# Fitting a minibinder to holo-[acyl-carrier-protein] synthase

The target, holo-[acyl-carrier-protein] synthase from Salmonella enteritidis PT4: MAILGLGTDIVEIARIEAVISRSGERLARRVLSDNEWAIWETHQQPVRFLAKRFAVKEAAAKAFGTGIRNGLAFNQFEVFNDELGKPRLRLWGEALTLAEKLGVAHMHVTLADERHYACATVILES

The starting minibinder, 65 residues long: SIRERLTELLVAQVQPEVEFEIYMRLMRKVIAQIVENFGLTSEDFREILREVDRRKKAIYERAHS

This is the structural model for those sequences.
Amino acid sequence: MAILGLGTDIVEIARIEAVISRSGERLARRVLSDNEWAIWETHQQPVRFLAKRFAVKEAAAKAFGTGIRNGLAFNQFEVFNDELGKPRLRLWGEALTLAEKLGVAHMHVTLADERHYACATVILES
Amino acid sequence: SIRERLTELLVAQVQPEVEFEIYMRLMRKVIAQIVENFGLTSEDFREILREVDRRKKAIYERAHS
């Protein structure tokens, strides 16, 4: 087993709120997978939900070392909670292809928040 | 070691733009989850946190010197 990459990201929740105020659903459309969108539409704290997803997906991009470009998109990274409530990642499309190419066998997600910020870490393991 | 590798990668990711106390409060929570996920010890937790703290402090001091 080897650690292939690690990324962290801290997101100010008020900045996500400001983006939503300016452009409505555009950020959510770009960031959220279809499954996440379905949850987001009726979520009791939609701004915090989106901020947390954004933080995880930025951290994932850093962990892969490629950024979000060349066919990669945030909505190809899906965050979900397993049966124990732990955050996990599922990949689709070009993101899945990249992970397979790099030999990623396990992805670890951590997520923390407080009143003003959300913080996430993604660790890729072979 | 896994602890040493994780420490190296975490230290490299320290964000200079986030205020010191906010950053360390969030990272304490994240590092606890990492330690649990990798089956590491309380001593490993403290060592990782100390190195992240040291790096964040050094970045802050350089920016305000």

The site is mostly β-sheet, mixing hydrophobic target residues such as Ile3, Ile10 and Ile123 with charged ones such as Lys86 and Glu114. The binder meets it with the first two of its three helices and the loop between them.

All structures and outcomes here are computed: a prediction model's score for the interface settles each comparison, and nothing is measured. Each mutant is made from the best design so far, the parent, and replaces it only by ranking higher.

## The loop and helix 2

Q: What does Gln13Asn/Asn37Glu do, in the loop and late in helix 2?

A: It ranks higher and becomes the parent. Glu37 trades a hydrogen bond to the target's Lys86 for salt bridges with Lys86 and Arg88, plus a hydrogen bond to His108. The shorter Asn13 adds a hydrogen bond to the backbone of target Leu6. Either swap could account for the gain.

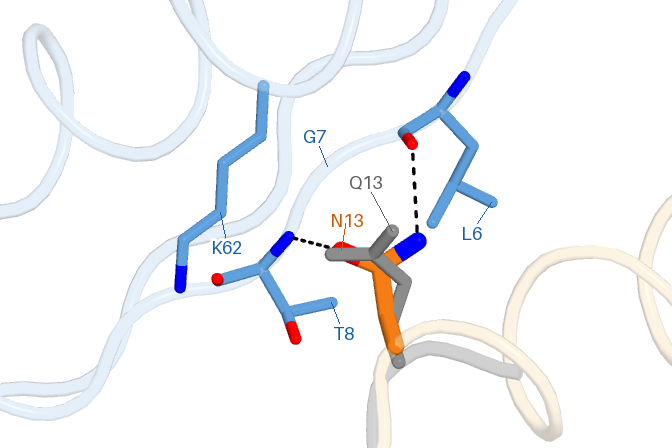
Gln13Asn beside target Leu6, Gly7 and Thr8, with the old side chain gray, the new one orange and target residues blue. Throughout, dashed lines are the polar contacts of just the one model drawn; some don't hold up in repeat predictions, and the text doesn't count them.

Q: How does helix 2 take the aromatic pair Ile22Tyr/Ile34Tyr?

A: The predicted loss is large. Both tyrosines reach more of the target, and Tyr34 hydrogen-bonds to its backbone at His108 and Thr121. However, binder Asn13 loses its bond to target Leu6, suggesting that the bulk shifts the loop.

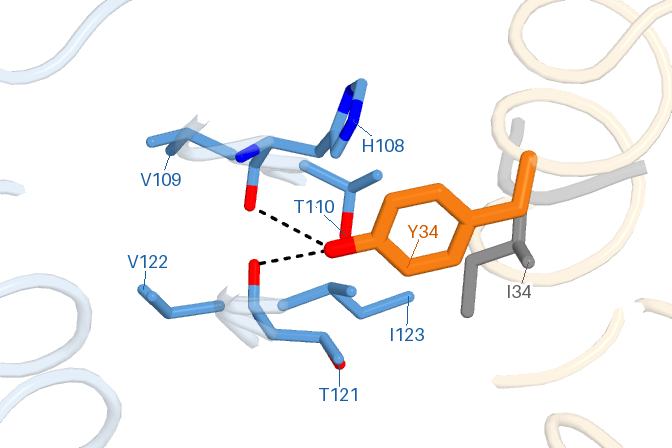
Ile34Tyr among target His108, Thr110, Thr121 and Ile123.

## Around the target's Ile3 and Ile123

Q: What happens with Leu6Met/Val30Leu/Ile34Leu/Phe38His, spanning helices 1 and 2?

A: This mutant ranks lower. The new leucines broaden their contacts, but Met6 only grazes the target. His38 gives up phenylalanine's contacts with target Ile3, His108 and Ile123 for a hydrogen bond to Glu125. Poorer coverage of this hydrophobic patch is a plausible cause.

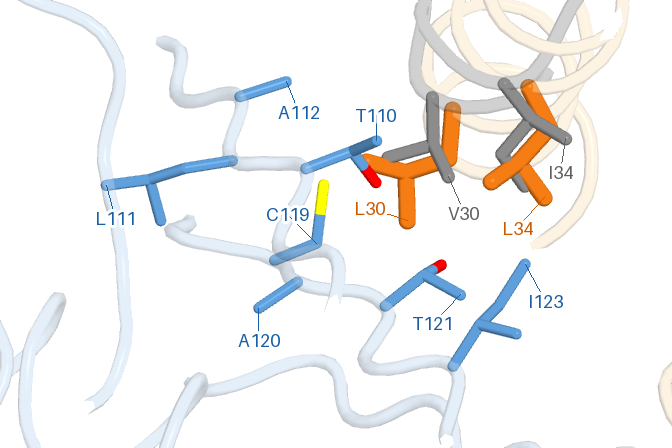
Val30Leu and Ile34Leu with target Thr110, Cys119, Thr121 and Ile123.

Q: How does Tyr23Glu/Arg25Glu/Phe38Leu/Glu61Asp compare?

A: It is inferior by the score. Glu23 hardly reaches target Ile10, and Glu25 replaces a salt bridge to target Glu114 with a like charge. Leu38 and binder Leu6 both end up out of touch with target Ile3 and Ile123. Position 61, in helix 3, stays off the interface.

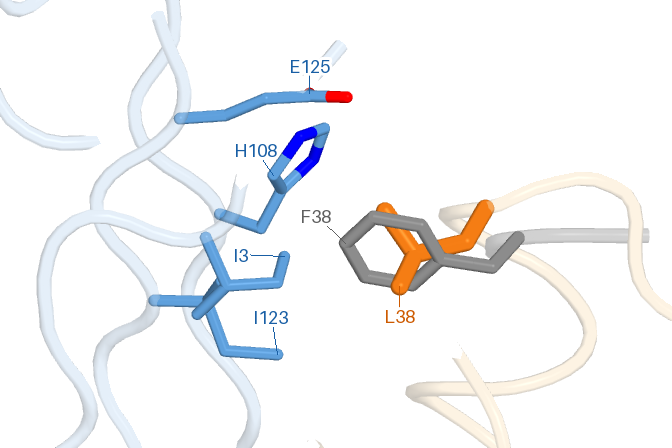
Phe38Leu near target Ile3, His108 and Ile123.

Q: What about Leu6Val/Gln33Leu?

A: The pair is predicted to diminish binding. The shorter Val6 only brushes target Ile3 and misses Ile123. Leu33 still rests against target Thr110, but its side chain cannot keep glutamine's hydrogen bond to the Leu111 backbone.

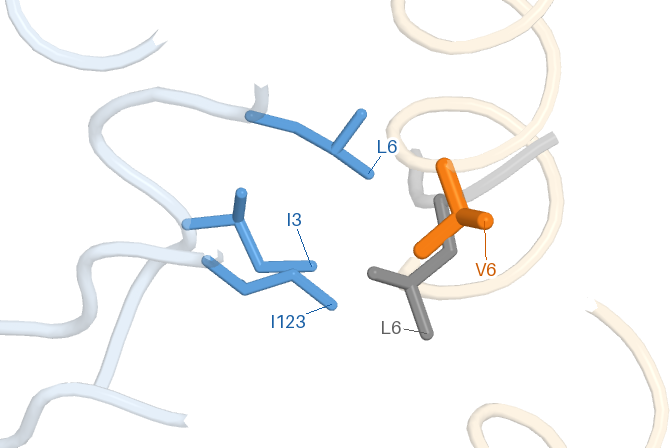
Leu6Val facing target Ile3, Leu6 and Ile123.

## Across the sheet

Q: Where does Asn13Glu/Gln15His/Leu26Phe/Gln33Leu rank?

A: Lower than the parent. Phe26, in helix 2, adds contact with target Ala112, but the other swaps remove hydrogen bonds to the target backbone at Leu6, Thr8, Ile10 and Leu111. The loop's amides, able to donate and accept hydrogen bonds, may suit an exposed strand better.

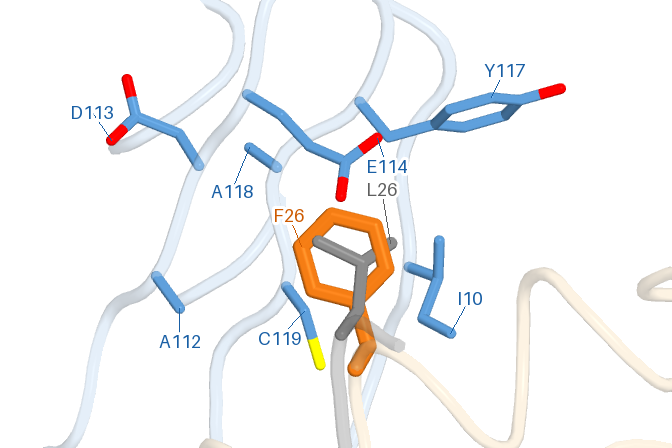
Leu26Phe among target Ile10, Ala112, Tyr117 and Cys119.

Q: What comes of Arg5Phe/Leu10Tyr in helix 1?

A: A predicted loss. Phe5 adds contact with target Leu6, while Tyr10 leaves that residue for Thr8 and a hydrogen bond to Thr121. The binder's Leu6 and Leu9 both lose target Ile3, so the rings may displace the helix.

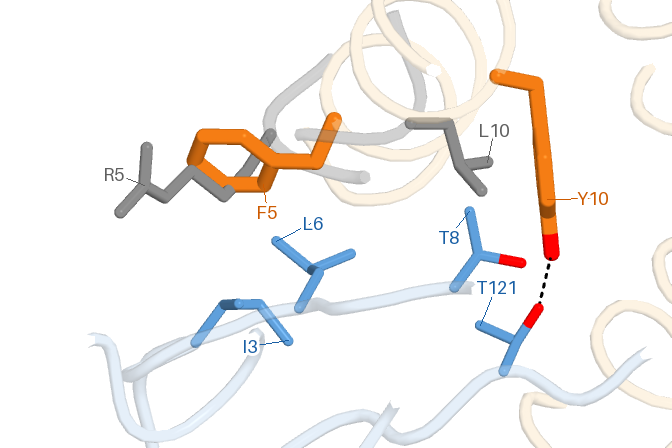
Arg5Phe and Leu10Tyr with target Ile3, Leu6, Thr8 and Thr121.

Q: How does Gln33Glu/Ala58Glu fare?

A: It ranks about level, and the parent stays. Glu33 keeps target Thr110 but drops the hydrogen bond to Leu111, while position 58 in helix 3 has no lasting contact. That bond appears dispensable, so it probably does not explain the earlier losses involving Gln33Leu.

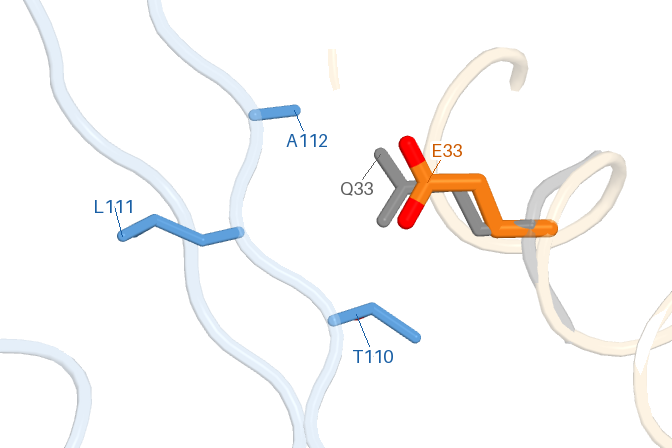
Gln33Glu beside target Thr110, Leu111 and Ala112.

Q: What is the effect of Glu8Asp/Tyr23Glu/Arg25Glu/Arg50Ser?

A: A slight predicted gain, and all four swaps carry forward. Glu23 keeps contact with target Ile10, Glu25 again sets a like charge beside target Glu114, and positions 8 and 50 stay off the interface. Binder Arg5 gains a hydrogen bond to the target's Ile3 backbone, but the contacts offer no clear explanation. Since Tyr23Glu/Arg25Glu is tolerated here, Phe38Leu becomes the likelier cause of the earlier loss involving that pair.

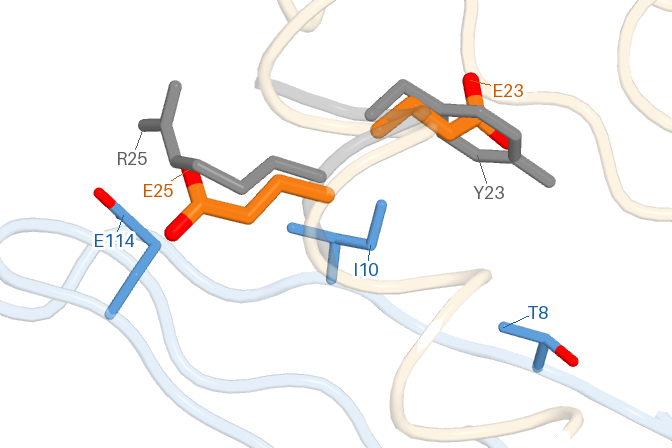
Tyr23Glu and Arg25Glu near target Thr8, Ile10 and Glu114.

## Around the target's His108

Q: What does Leu9Arg/Phe38His do?

A: It ranks far lower. Arg9, in helix 1, adds a hydrogen bond to the target's Leu6 backbone. His38 bonds to target Glu125 but loses Met1 and Ile123, and binder Ile2 and Leu10 also lose contacts. New polar bonds seem a poor exchange for hydrophobic packing here.

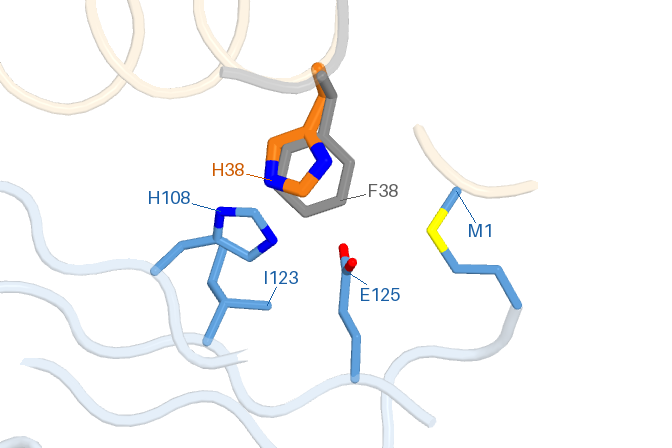
Phe38His with target Met1, His108, Ile123 and Glu125.

Q: And Glu25Lys/Glu37Asn/Phe38Leu/Asp53Glu?

A: This combination is predicted to diminish binding. Lys25 removes the like charge but scarcely meets target Glu114. Asn37 offers hydrogen bonds in place of salt bridges, and Leu38 retains only target His108. Either of these last two swaps could be costly. Position 53 makes no stable contact.

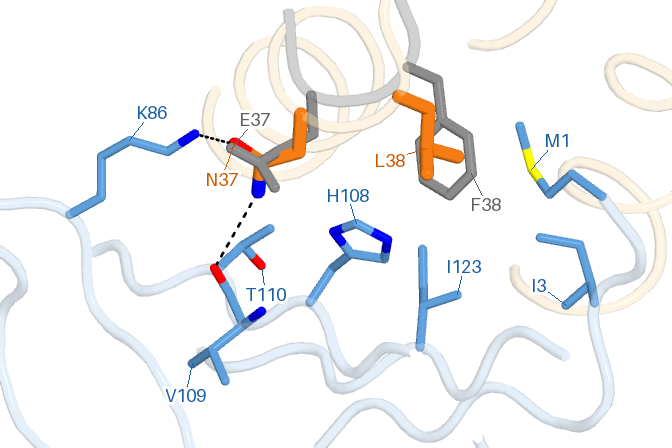
Glu37Asn and Phe38Leu near target Lys86, His108 and Ile123.

Q: How does Gln15Met/Glu23Tyr/Glu37Gln/Ala63Leu compare?

A: By the score, it is inferior. Met15 loses the loop's hydrogen bond to target Ile10, and neutral Gln37 exchanges its salt bridges for a bond to the target's Val109 backbone. These are the likely costs, since Tyr23 still touches Ile10 and position 63 stays off the interface.

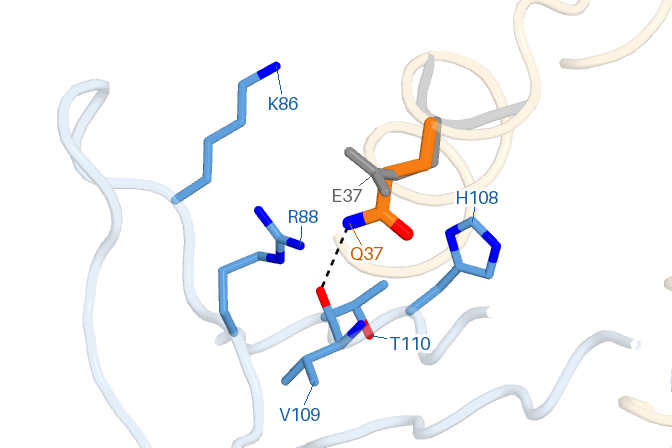
Glu37Gln beside target Lys86, Arg88 and Val109.

## Along helix 2 from the loop

Q: What happens with Glu19Pro/Met27Leu?

A: It is predicted to boost binding and becomes the parent. Pro19 settles against target Tyr117, where glutamate had no lasting contact, and may also stiffen the loop. Leu27, like the methionine before it, only skims the target. Meanwhile, binder Asn13 trades its bonds to the target backbone for one to Lys62.

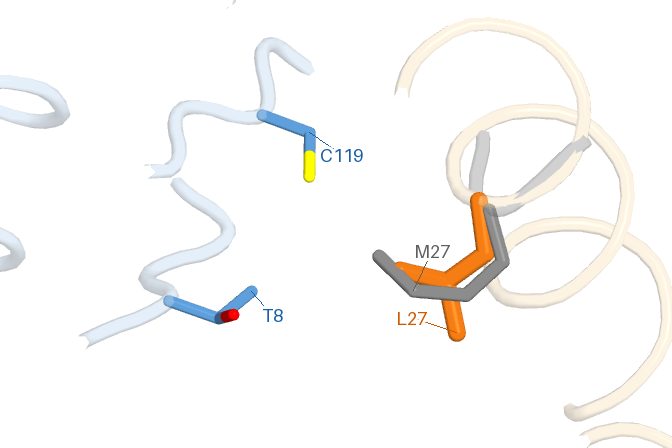
Met27Leu near target Thr8 and Cys119.

Q: Where does Glu25Lys/Arg28Lys/Glu37Asn/Ala63Val rank?

A: About the same, so it is not kept. Lys25 touches target Glu114, and positions 28 and 63 remain off the interface. Asn37 loses the salt bridges but hydrogen-bonds to target Lys86. Binder Phe38 gains target Met1 and Ile3, which may compensate.

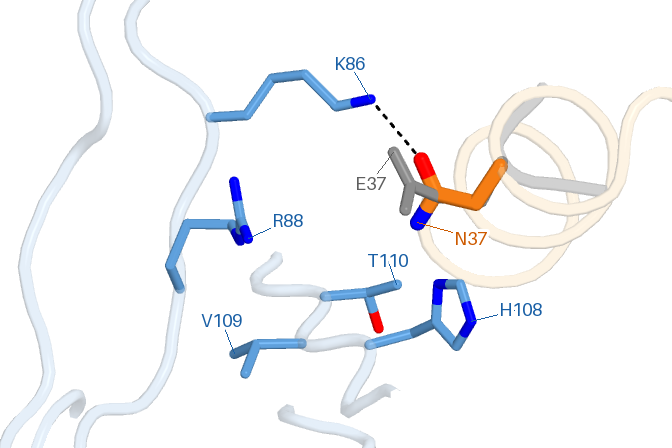
Glu37Asn with target Lys86, Arg88 and His108.

Q: What comes of Asn13His/Val18Met/Val30Lys/Glu37Tyr?

A: A large predicted loss. The binder cannot be placed reliably, so its new contacts are unknown. Lys30 may bury a charge where valine met target Thr110, and Tyr37 lacks the charge for salt bridges, but the loop swaps could also contribute.

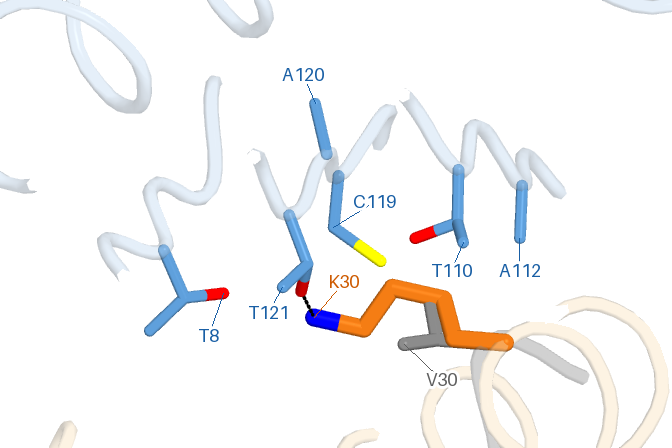
Val30Lys among target Thr110, Ala112, Cys119 and Thr121.

## The whole interface

The best design carries Glu8Asp/Gln13Asn/Glu19Pro/Tyr23Glu/Arg25Glu/Met27Leu/Asn37Glu/Arg50Ser. It ranks far higher than the start, with a confidently predicted interface.

Its sequence: SIRERLTDLLVANVQPEVPFEIEMELLRKVIAQIVEEFGLTSEDFREILSEVDRRKKAIYERAHS

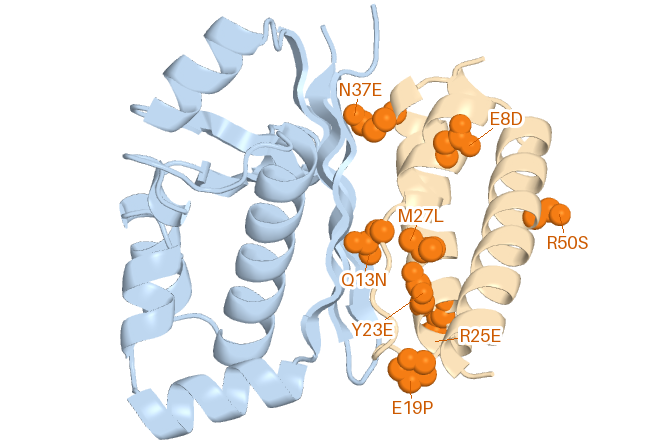
The final complex, with the target pale blue, the binder pale orange and side chains that differ from the start as orange spheres.

The predictions favor hydrophobic cover over the target's Ile3 and Ile123, supplied by binder Leu6, Ile34 and Phe38. Every mutant altering these ranks lower, though always alongside other swaps. In the middle of the sheet, the favored design keeps aliphatic side chains at binder positions 22, 26 and 30.

In the loop, the predictions favor amides at 13 and 15, with Val18 and Pro19 against target Tyr117. Glutamate at 37 complements target Lys86 and Arg88, although asparagine holds level in one combination. Positions 23, 25 and 33 can tolerate glutamate.

They argue against replacing Phe38 with histidine or leucine, crowding the helices with more aromatic rings, and giving up hydrophobic packing for extra hydrogen bonds.